Researcher: An arginine sits among aspartates and hydrophobic residues in a loop of our target, a DUF6894 domain-containing protein from Hyphomicrobiales. The binder is a nanobody, and both chains are numbered sequentially, with no antibody scheme.

The target is: MTHYFIDTFDGMLDVRDGIGAEFASYDRACAEARRAVRDMIRDYTDDGGSRPISVSVRNRDGKTVYALRLDLSESFDRDD

The starting nanobody is: QVQLQESGGGLVQAGGSLRLSCAASGYSFRILNWGWYRQAPGKEREFVAAILFFGSTLYADSVKGRFTISRDNAKNTVYLQMNSLKPEDTAVYYCAASRDLSGPPDYWGQGTQVTVSS

Computed backbone of the complex, before any changes:
């Protein structure tokens, strides 16, 4: 078990994980962070524009050891 | 704005159970850290329990094994199941949300009274 911290940004708020959690491995912590991005997409509002969502994993030394950023963009060609 | 409303408080006999609810509105319910705090008459507000985005939970030593925090993302609601209640659990219970649990909560509810009679 290894202790990691997972910070998130859902396009509206930054949430810093000051507590962390025990994970079976680095790969398990990254998988949980990746799932977090998928879950945040589910909550994403359709109010327009491009908004990044992101997650990062920090180790006990405060070093970021994994990061994932997703950017949404839309393109319109109006049909009158 | 994140807004919080507690419910479920009341009067209960020692050894009994109550379930508190915290209905949340606004942004970022899924990623915020959610917690319960309590304040007994004449005492400082104290931490009771917290639940993080990934399901990790924290409990004050005085409530471990008796209280369970949980959440329902579909209903934007946080719960505190309180079992084996003792007179010393009597307090106003507050729901709170934090962007960083290492500091004070960013958002607070109005509180709900829990009274445990002997």
């Amino acid at each position: 078990m290894t202790h990691y911290f997972i910070d998130t940004f859902d396009g509206m708020l930054d949430v810093r994980d000051g507590i962390g959690a025990e994970f079976a491995s680095y790969d398990r912590a990254c998988a949980e962070a990746r799932r977090a991005v998928r879950d945040m997409i589910r909550d994403y509002t359709d109010d327009g524009g491009s908004r990044p969502i992101s997650v990062s994993v920090r180790n006990r030394d405060g070093k970021t050891v994994y990061a994932l950023r997703l950017d949404l963009s839309e393109s319109f060609d109006r049909d009158d | 704005q994140v807004q919080l409303q507690e419910s479920g408080g009341g009067l209960v006999q020692a050894g009994g159970s109550l379930r508190l609810s915290c209905a949340a509105s606004g942004y970022s319910f899924r990623i915020l850290n959610w917690g319960w705090y309590r304040q007994a008459p004449g005492k400082e507000r104290e931490f009771v329990a917290a639940i993080l985005f990934f399901g990790s939970t924290l409990y004050a030593d005085s409530v471990k094994g008796r209280f369970t925090i949980s959440r329902d993302n579909a209903k934007n609601t946080v719960y505190l199941q309180m079992n084996s209640l003792k007179p010393e659990d009597t307090a106003v219970y507050y729901c709170a949300a934090s962007r960083d649990l290492s500091g004070p909560p960013d958002y607070w509810g109005q509180g709900t009274q829990v009274t445990v009679s002997s």

Modeller: That is Arg16, and the site covers its loop, nearby strands and a helix. Every structure and outcome here is computed rather than measured, with each substitution's effect inferred from how the modelled interface is rated.

Researcher: The binder's Ser28, in CDR1, hydrogen-bonds to the target's Asp10 and rests against Leu13. Suppose I claim that S28Y would impair recognition. True?

Modeller: True, recognition is predicted to suffer, and the variant has no reliable placement on the target. Serine's hydroxyl sits close to the backbone, so a tyrosine probably cannot reproduce that bond or fit the same space. The starting design remains the running best.

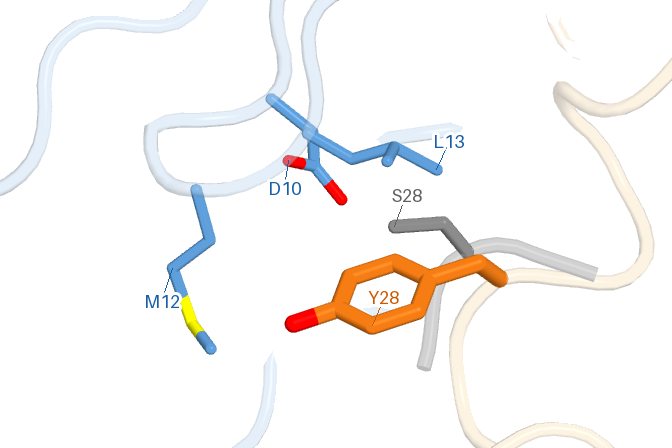
S28Y, with the old side chain in gray, the new one in orange, and target residues Asp10, Met12 and Leu13 in blue. Here and below, any dashes link polar atoms that lie close in one sampled model; the text counts only contacts that most of the models share.

Researcher: In CDR3, Leu101 lies against the target's Ile19. Is the L101N variant a stronger binder than the running best?

Modeller: Yes, it is predicted to be stronger, and it becomes the running best. Asn101 still touches Ile19 and adds hydrogen bonds to the target's Asp17 and the backbone of Arg16, Gly18 and Ile19. The binder's Ser102 also meets Gly18. This loop offers polar groups that an amide can presumably satisfy and a leucine cannot.

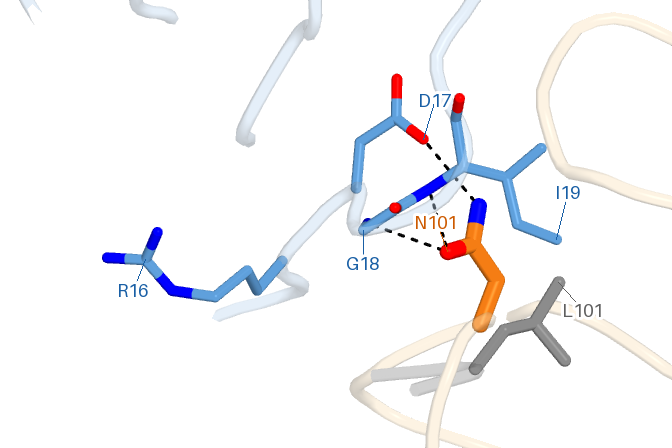
L101N beside target residues Arg16, Asp17, Gly18 and Ile19.

Researcher: Next door, the binder's Asp100 rests against the target's Arg16. Should D100W go into the affinity-maturation round?

Modeller: No, it is predicted to undermine binding severely, and no trustworthy arrangement of the complex emerges. Tryptophan removes a negative charge beside the arginine and adds a bulky ring. Either could be responsible, and this variant cannot separate them. Asp100 stays.

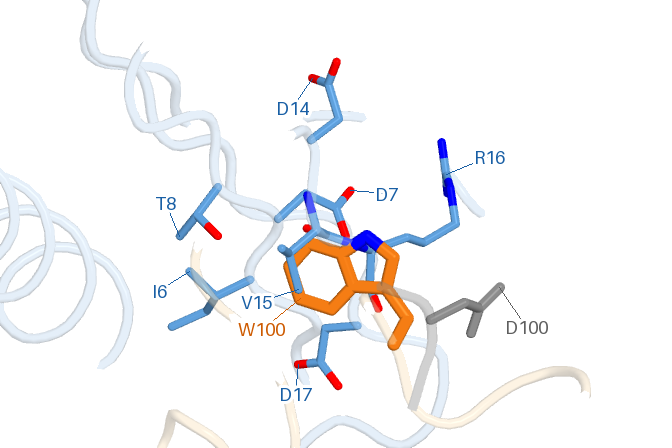
D100W laid onto the earlier design's pose, with target residues including Asp14, Val15, Arg16 and Asp17.

Researcher: Asn33, in CDR1, only grazes the target's Val15. Weaker or stronger: the binder with N33E?

Modeller: Neither, by prediction, so Asn33 stays. Glu33 lies near the target's Asp17, a like charge, while the binder's Arg99 gains a hydrogen bond to the backbone of Asp14. Those effects may offset each other.

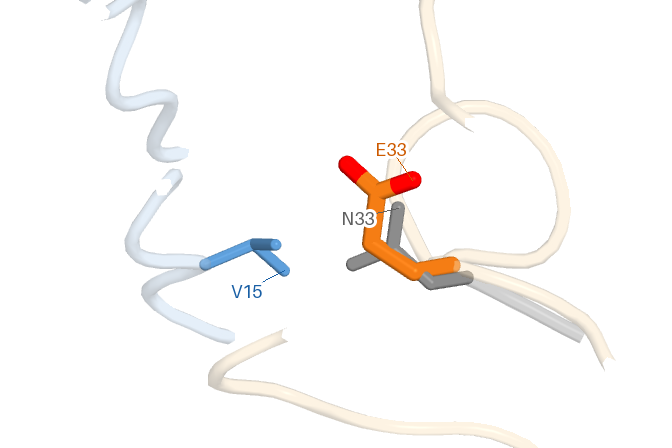
N33E beside the target's Val15.

Researcher: Phe54, in CDR2, contacts the target's Ile6 on a strand and Glu32 on the helix. Suppose F54W were present. Would this become a poorer binder?

Modeller: No, it is expected to be about as good as before. Tryptophan touches the same residues, so the larger ring apparently fits without adding anything useful. Phe54 is kept.

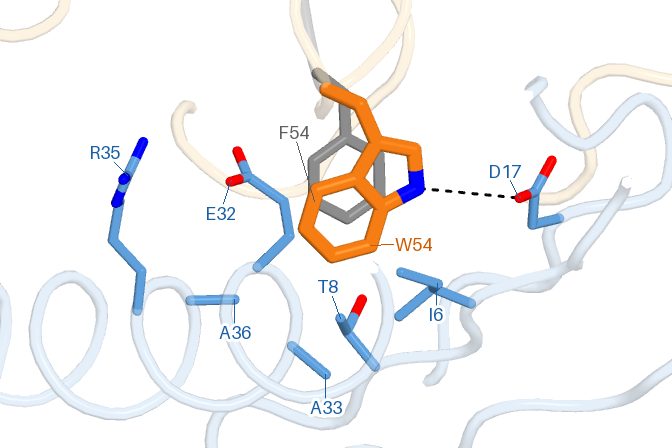
F54W among target residues including Ile6, Thr8, Glu32 and Ala36.

Researcher: Arg30, in CDR1, lies along the target's helix, touching Asp39, hydrogen-bonding to its backbone and forming a salt bridge with Asp43. Would the R30Y variant outcompete the running best?

Modeller: Plausibly not; they look evenly matched in the prediction, and Arg30 stays. Tyr30 gives up the salt bridge but still leans on Asp39 and hydrogen-bonds to it and to the target's Arg35. A long side chain with a polar tip seems able to do this job without a charge.

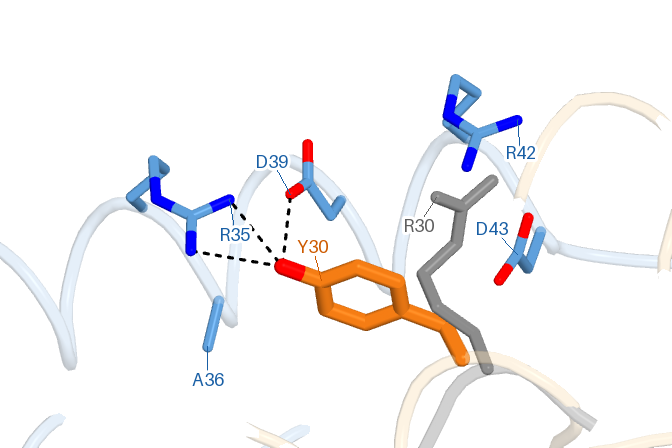
R30Y beside target residues Arg35, Ala36, Asp39, Arg42 and Asp43.

Researcher: Leu52, in CDR2, sits against the target's Ile19. If I say L52N would impair recognition, is that true?

Modeller: Not true; recognition is predicted to improve greatly, making this the running best, with L101N retained. Asn52 touches the target's Asp17 and hydrogen-bonds to it. The binder's Asn33 now bonds to the Arg16 backbone, Phe53 reaches Ile6, and Phe54 reaches Gly20. Asn101, meanwhile, loses its Asp17 contacts and its backbone bond to Arg16. The likely benefit is a well-placed donor for the carboxylate where there was only hydrocarbon, though the wider resettling may contribute.

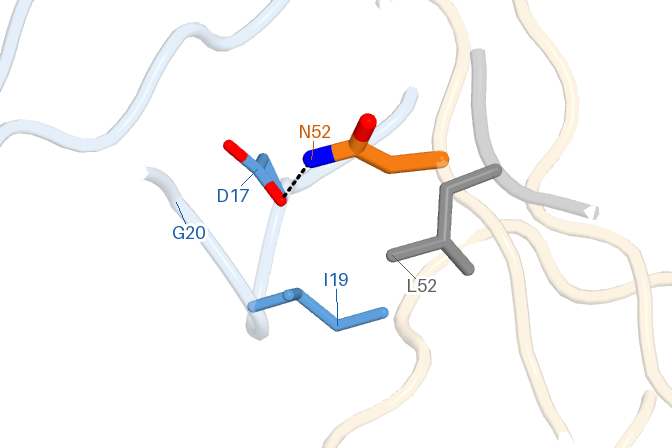
L52N beside target residues Asp17, Ile19 and Gly20.

Researcher: The binder's neighboring Ile51 just brushes the target's Ile19. Is the I51F variant a stronger binder than the running best?

Modeller: No, it is predicted to be weaker, so Ile51 stays. Phe51 makes no consistent target contact. The bonds from Asn52 to Asp17 and from Asn33 to Arg16 disappear, as does Phe54's contact with Gly20, although Asn101 picks up Asp17 and Ile19. The ring may disturb how CDR2 sits, moving its neighbors off their partners.

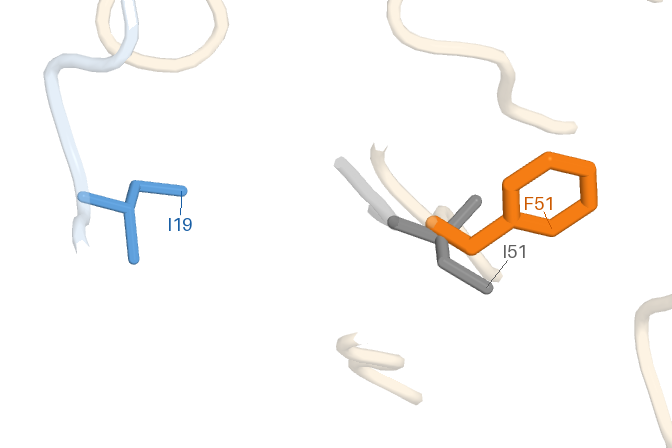
I51F near the target's Ile19.

Researcher: The binder's Phe54 now touches the target's Ile6, Gly20, Ala21, Phe23 and Glu32. Should F54L go into affinity maturation?

Modeller: It is optional, since predicted binding seems unaffected, and Phe54 stays. Leucine keeps all those contacts except Phe23. The binder's Asn52 adds Ile19 and a bond to the Gly20 backbone, and Asn101 bonds to Asp17. An aromatic ring appears dispensable here.

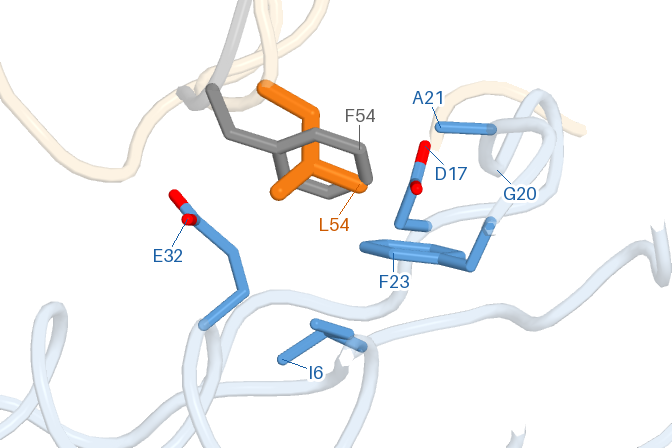
F54L among target residues including Ile6, Gly20, Ala21, Phe23 and Glu32.

Researcher: Leu32, in CDR1, nestles against the target's Leu13. Weaker or stronger: the binder with L32V?

Modeller: Weaker, according to the prediction, so Leu32 is kept. Valine loses Leu13 and only skims Val15, and the binder's Ser28 loses its hold on both Asp10 and Leu13. Leucine's extra reach probably makes a hydrophobic contact that also steadies the rest of CDR1.

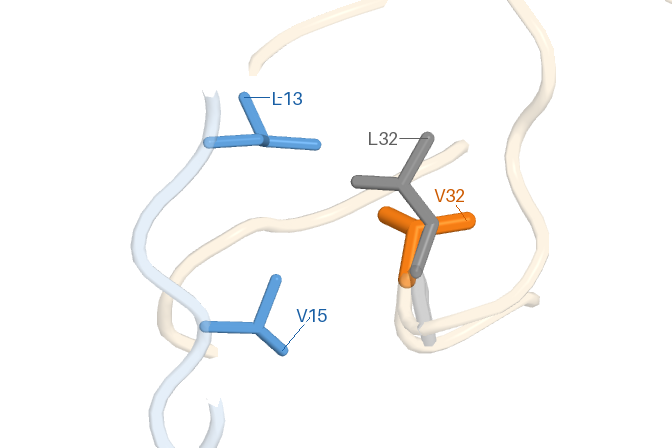
L32V beside target residues Leu13 and Val15.

Researcher: The binder's Arg30 now forms salt bridges with the target's Asp39 and Asp43, and lies near the like-charged Arg42. Suppose R30S were present. Would this become a poorer binder?

Modeller: Yes, the prediction is a poorer one, and Arg30 stays. Ser30 hydrogen-bonds to Asp43 but loses Asp39. New contacts from the binder's Phe54 to Asp17 and Asn101 to Ile19 do not make up for it. Since uncharged tyrosine is tolerated in the earlier background, I infer that reach along the helix matters more than charge alone.

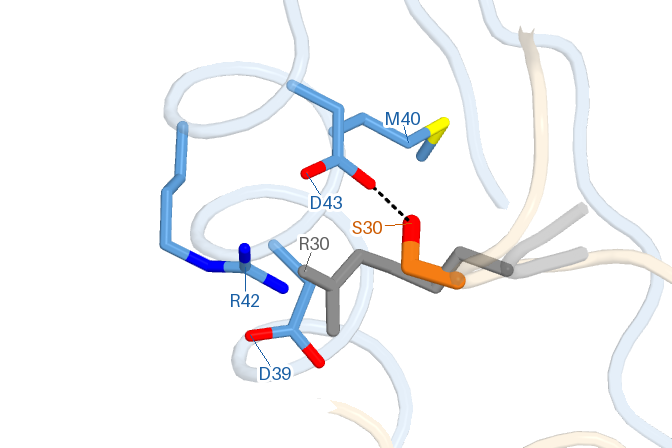
R30S beside target residues Asp39, Met40, Arg42 and Asp43.

Researcher: In the running best, Asn33 hydrogen-bonds to the backbone of the target's Arg16. Would the N33I variant outcompete it?

Modeller: Yes, the prediction suggests it would, and it becomes the running best, with L52N and L101N retained. Ile33 trades the hydrogen bond for contact with the target's Val15, and the binder's Asn52 gains Ile19. A hydrophobic side chain probably covers that valine better than asparagine or glutamate does.

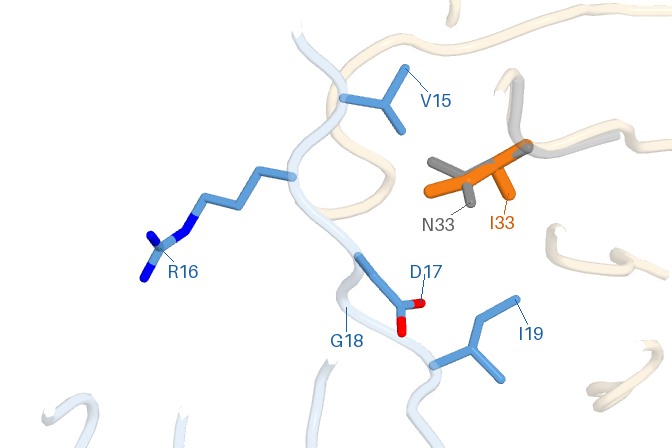
N33I beside the target's loop from Val15 to Ile19.

Researcher: The binder's Ile51 still has only glancing contact with the target's Ile19. My claim is that I51L would impair recognition. True?

Modeller: Not true; predicted recognition stays steady, and Ile51 is kept. Leucine brushes Ile19 just as lightly. Set beside the phenylalanine result, this suggests the position accepts a similarly sized aliphatic residue more readily than a ring.

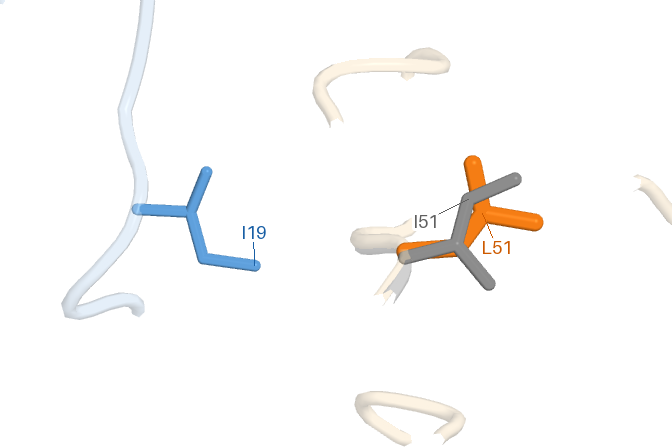
I51L near the target's Ile19.

Researcher: In this background, the binder's Phe54 contacts the target's Ile6, Glu32 and Ala36. Is the F54W variant now stronger than the running best?

Modeller: No, it is predicted to be equivalent, so Phe54 stays. Trp54 keeps Ile6 and exchanges the helix contacts for Thr8. The binder's Ile33 reaches Asp17, Arg99 forms a salt bridge with Asp14, and Tyr107 meets Leu13. These added contacts bring no clear predicted gain.

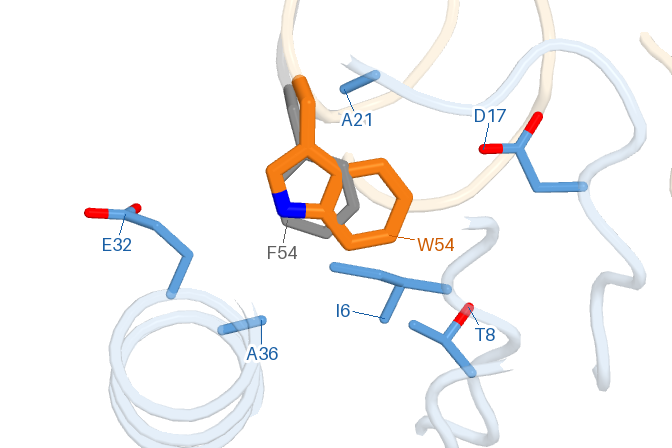
F54W among target residues including Ile6, Thr8, Glu32 and Ala36.

Researcher: Take the same Phe54, against the target's Ile6, Glu32 and Ala36. Should F54E go into affinity maturation?

Modeller: It is optional; modelled binding seems unchanged, and Phe54 is kept. Glu54 touches Ile6, Ala21 and Glu32, despite sharing the last one's charge. The binder's Phe53 loses Thr8, while Arg30 gains a salt bridge with Asp39. The contacts do not really explain why the repulsion is tolerated, but every residue tried here reaches Ile6.

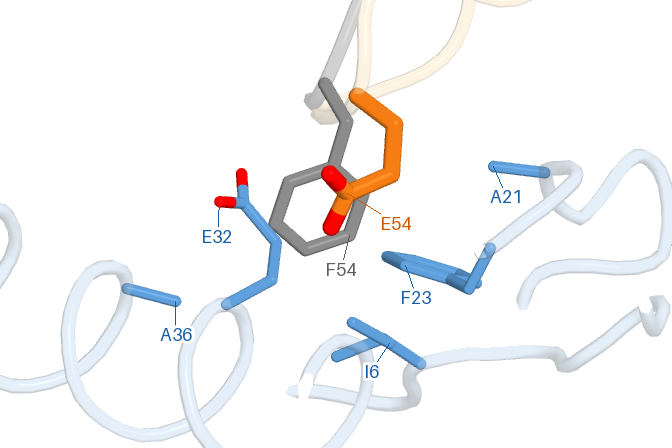
F54E among target residues Ile6, Ala21, Phe23, Glu32 and Ala36.

Researcher: Tyr27, in CDR1, covers the target's Met12 and Leu13. Weaker or stronger: the binder with Y27V?

Modeller: Neither is predicted, so Tyr27 stays. Val27 loses Met12 and only grazes Leu13, but the binder's Ile31 gains contact with Leu13. That may compensate, or the ring may contribute little to begin with.

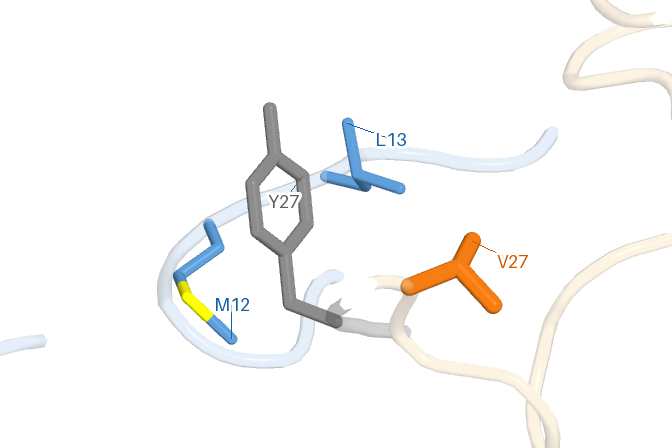
Y27V beside target residues Met12 and Leu13.

Researcher: Thr57, in CDR2, makes faint contact with the target's Ile19. Suppose T57W were present. Would this become a poorer binder?

Modeller: No, it is expected to be about as good, and Thr57 is kept. Tryptophan hardly engages Ile19 either, though the binder's Arg30 gains a salt bridge with Asp39. The extra bulk probably lies outside the interface.

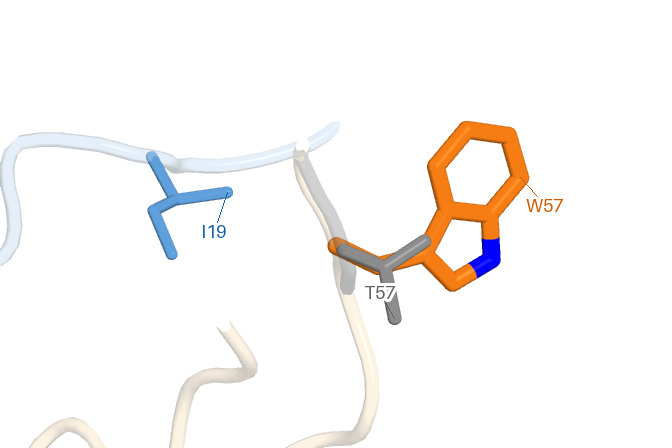
T57W near the target's Ile19.

Researcher: Which design comes out best overall?

Modeller: The one carrying N33I/L52N/L101N. It is predicted to bind far better than the start, and its interface is modelled with confidence.

Its sequence is: QVQLQESGGGLVQAGGSLRLSCAASGYSFRILIWGWYRQAPGKEREFVAAINFFGSTLYADSVKGRFTISRDNAKNTVYLQMNSLKPEDTAVYYCAASRDNSGPPDYWGQGTQVTVSS

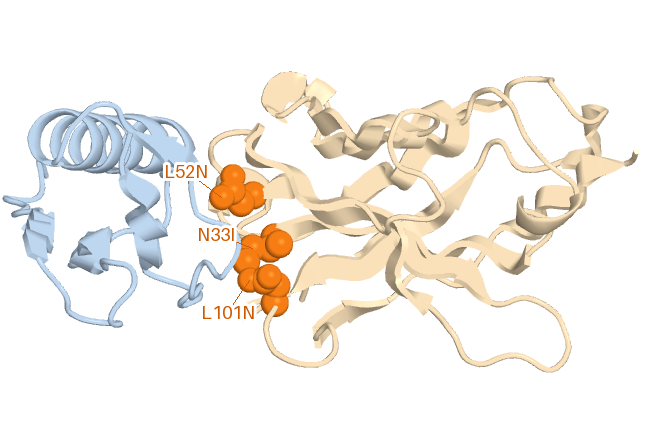
The whole final complex, with the target in pale blue, the binder in pale orange and the side chains that differ from the start as orange spheres.

Researcher: What does this target want from a binder?

Modeller: The predictions favor matching the alternating chemistry of its loop. The polar stretch suits small amides: the binder's Asn52, the largest gain, bonds to Asp17 and the Gly20 backbone, and Asn101 bonds to the Gly18 backbone. The hydrophobic stretch suits aliphatic partners, with Leu32 against Leu13 and Ile33 against Val15. They also favor keeping Ser28 at Asp10, Asp100 beside Arg16, and a long, polar-tipped side chain at position 30 to reach Asp39 on the helix.

The binder's Ile31, Phe53, Ser56, Leu58 and Arg99 also contact the target, but no variant tests them. Positions 27, 54 and 57 tolerate the substitutions tried, without predicted benefit. The predictions favor avoiding bulky rings at binder positions 28, 51 and 100, and shortened side chains at 30 and 32.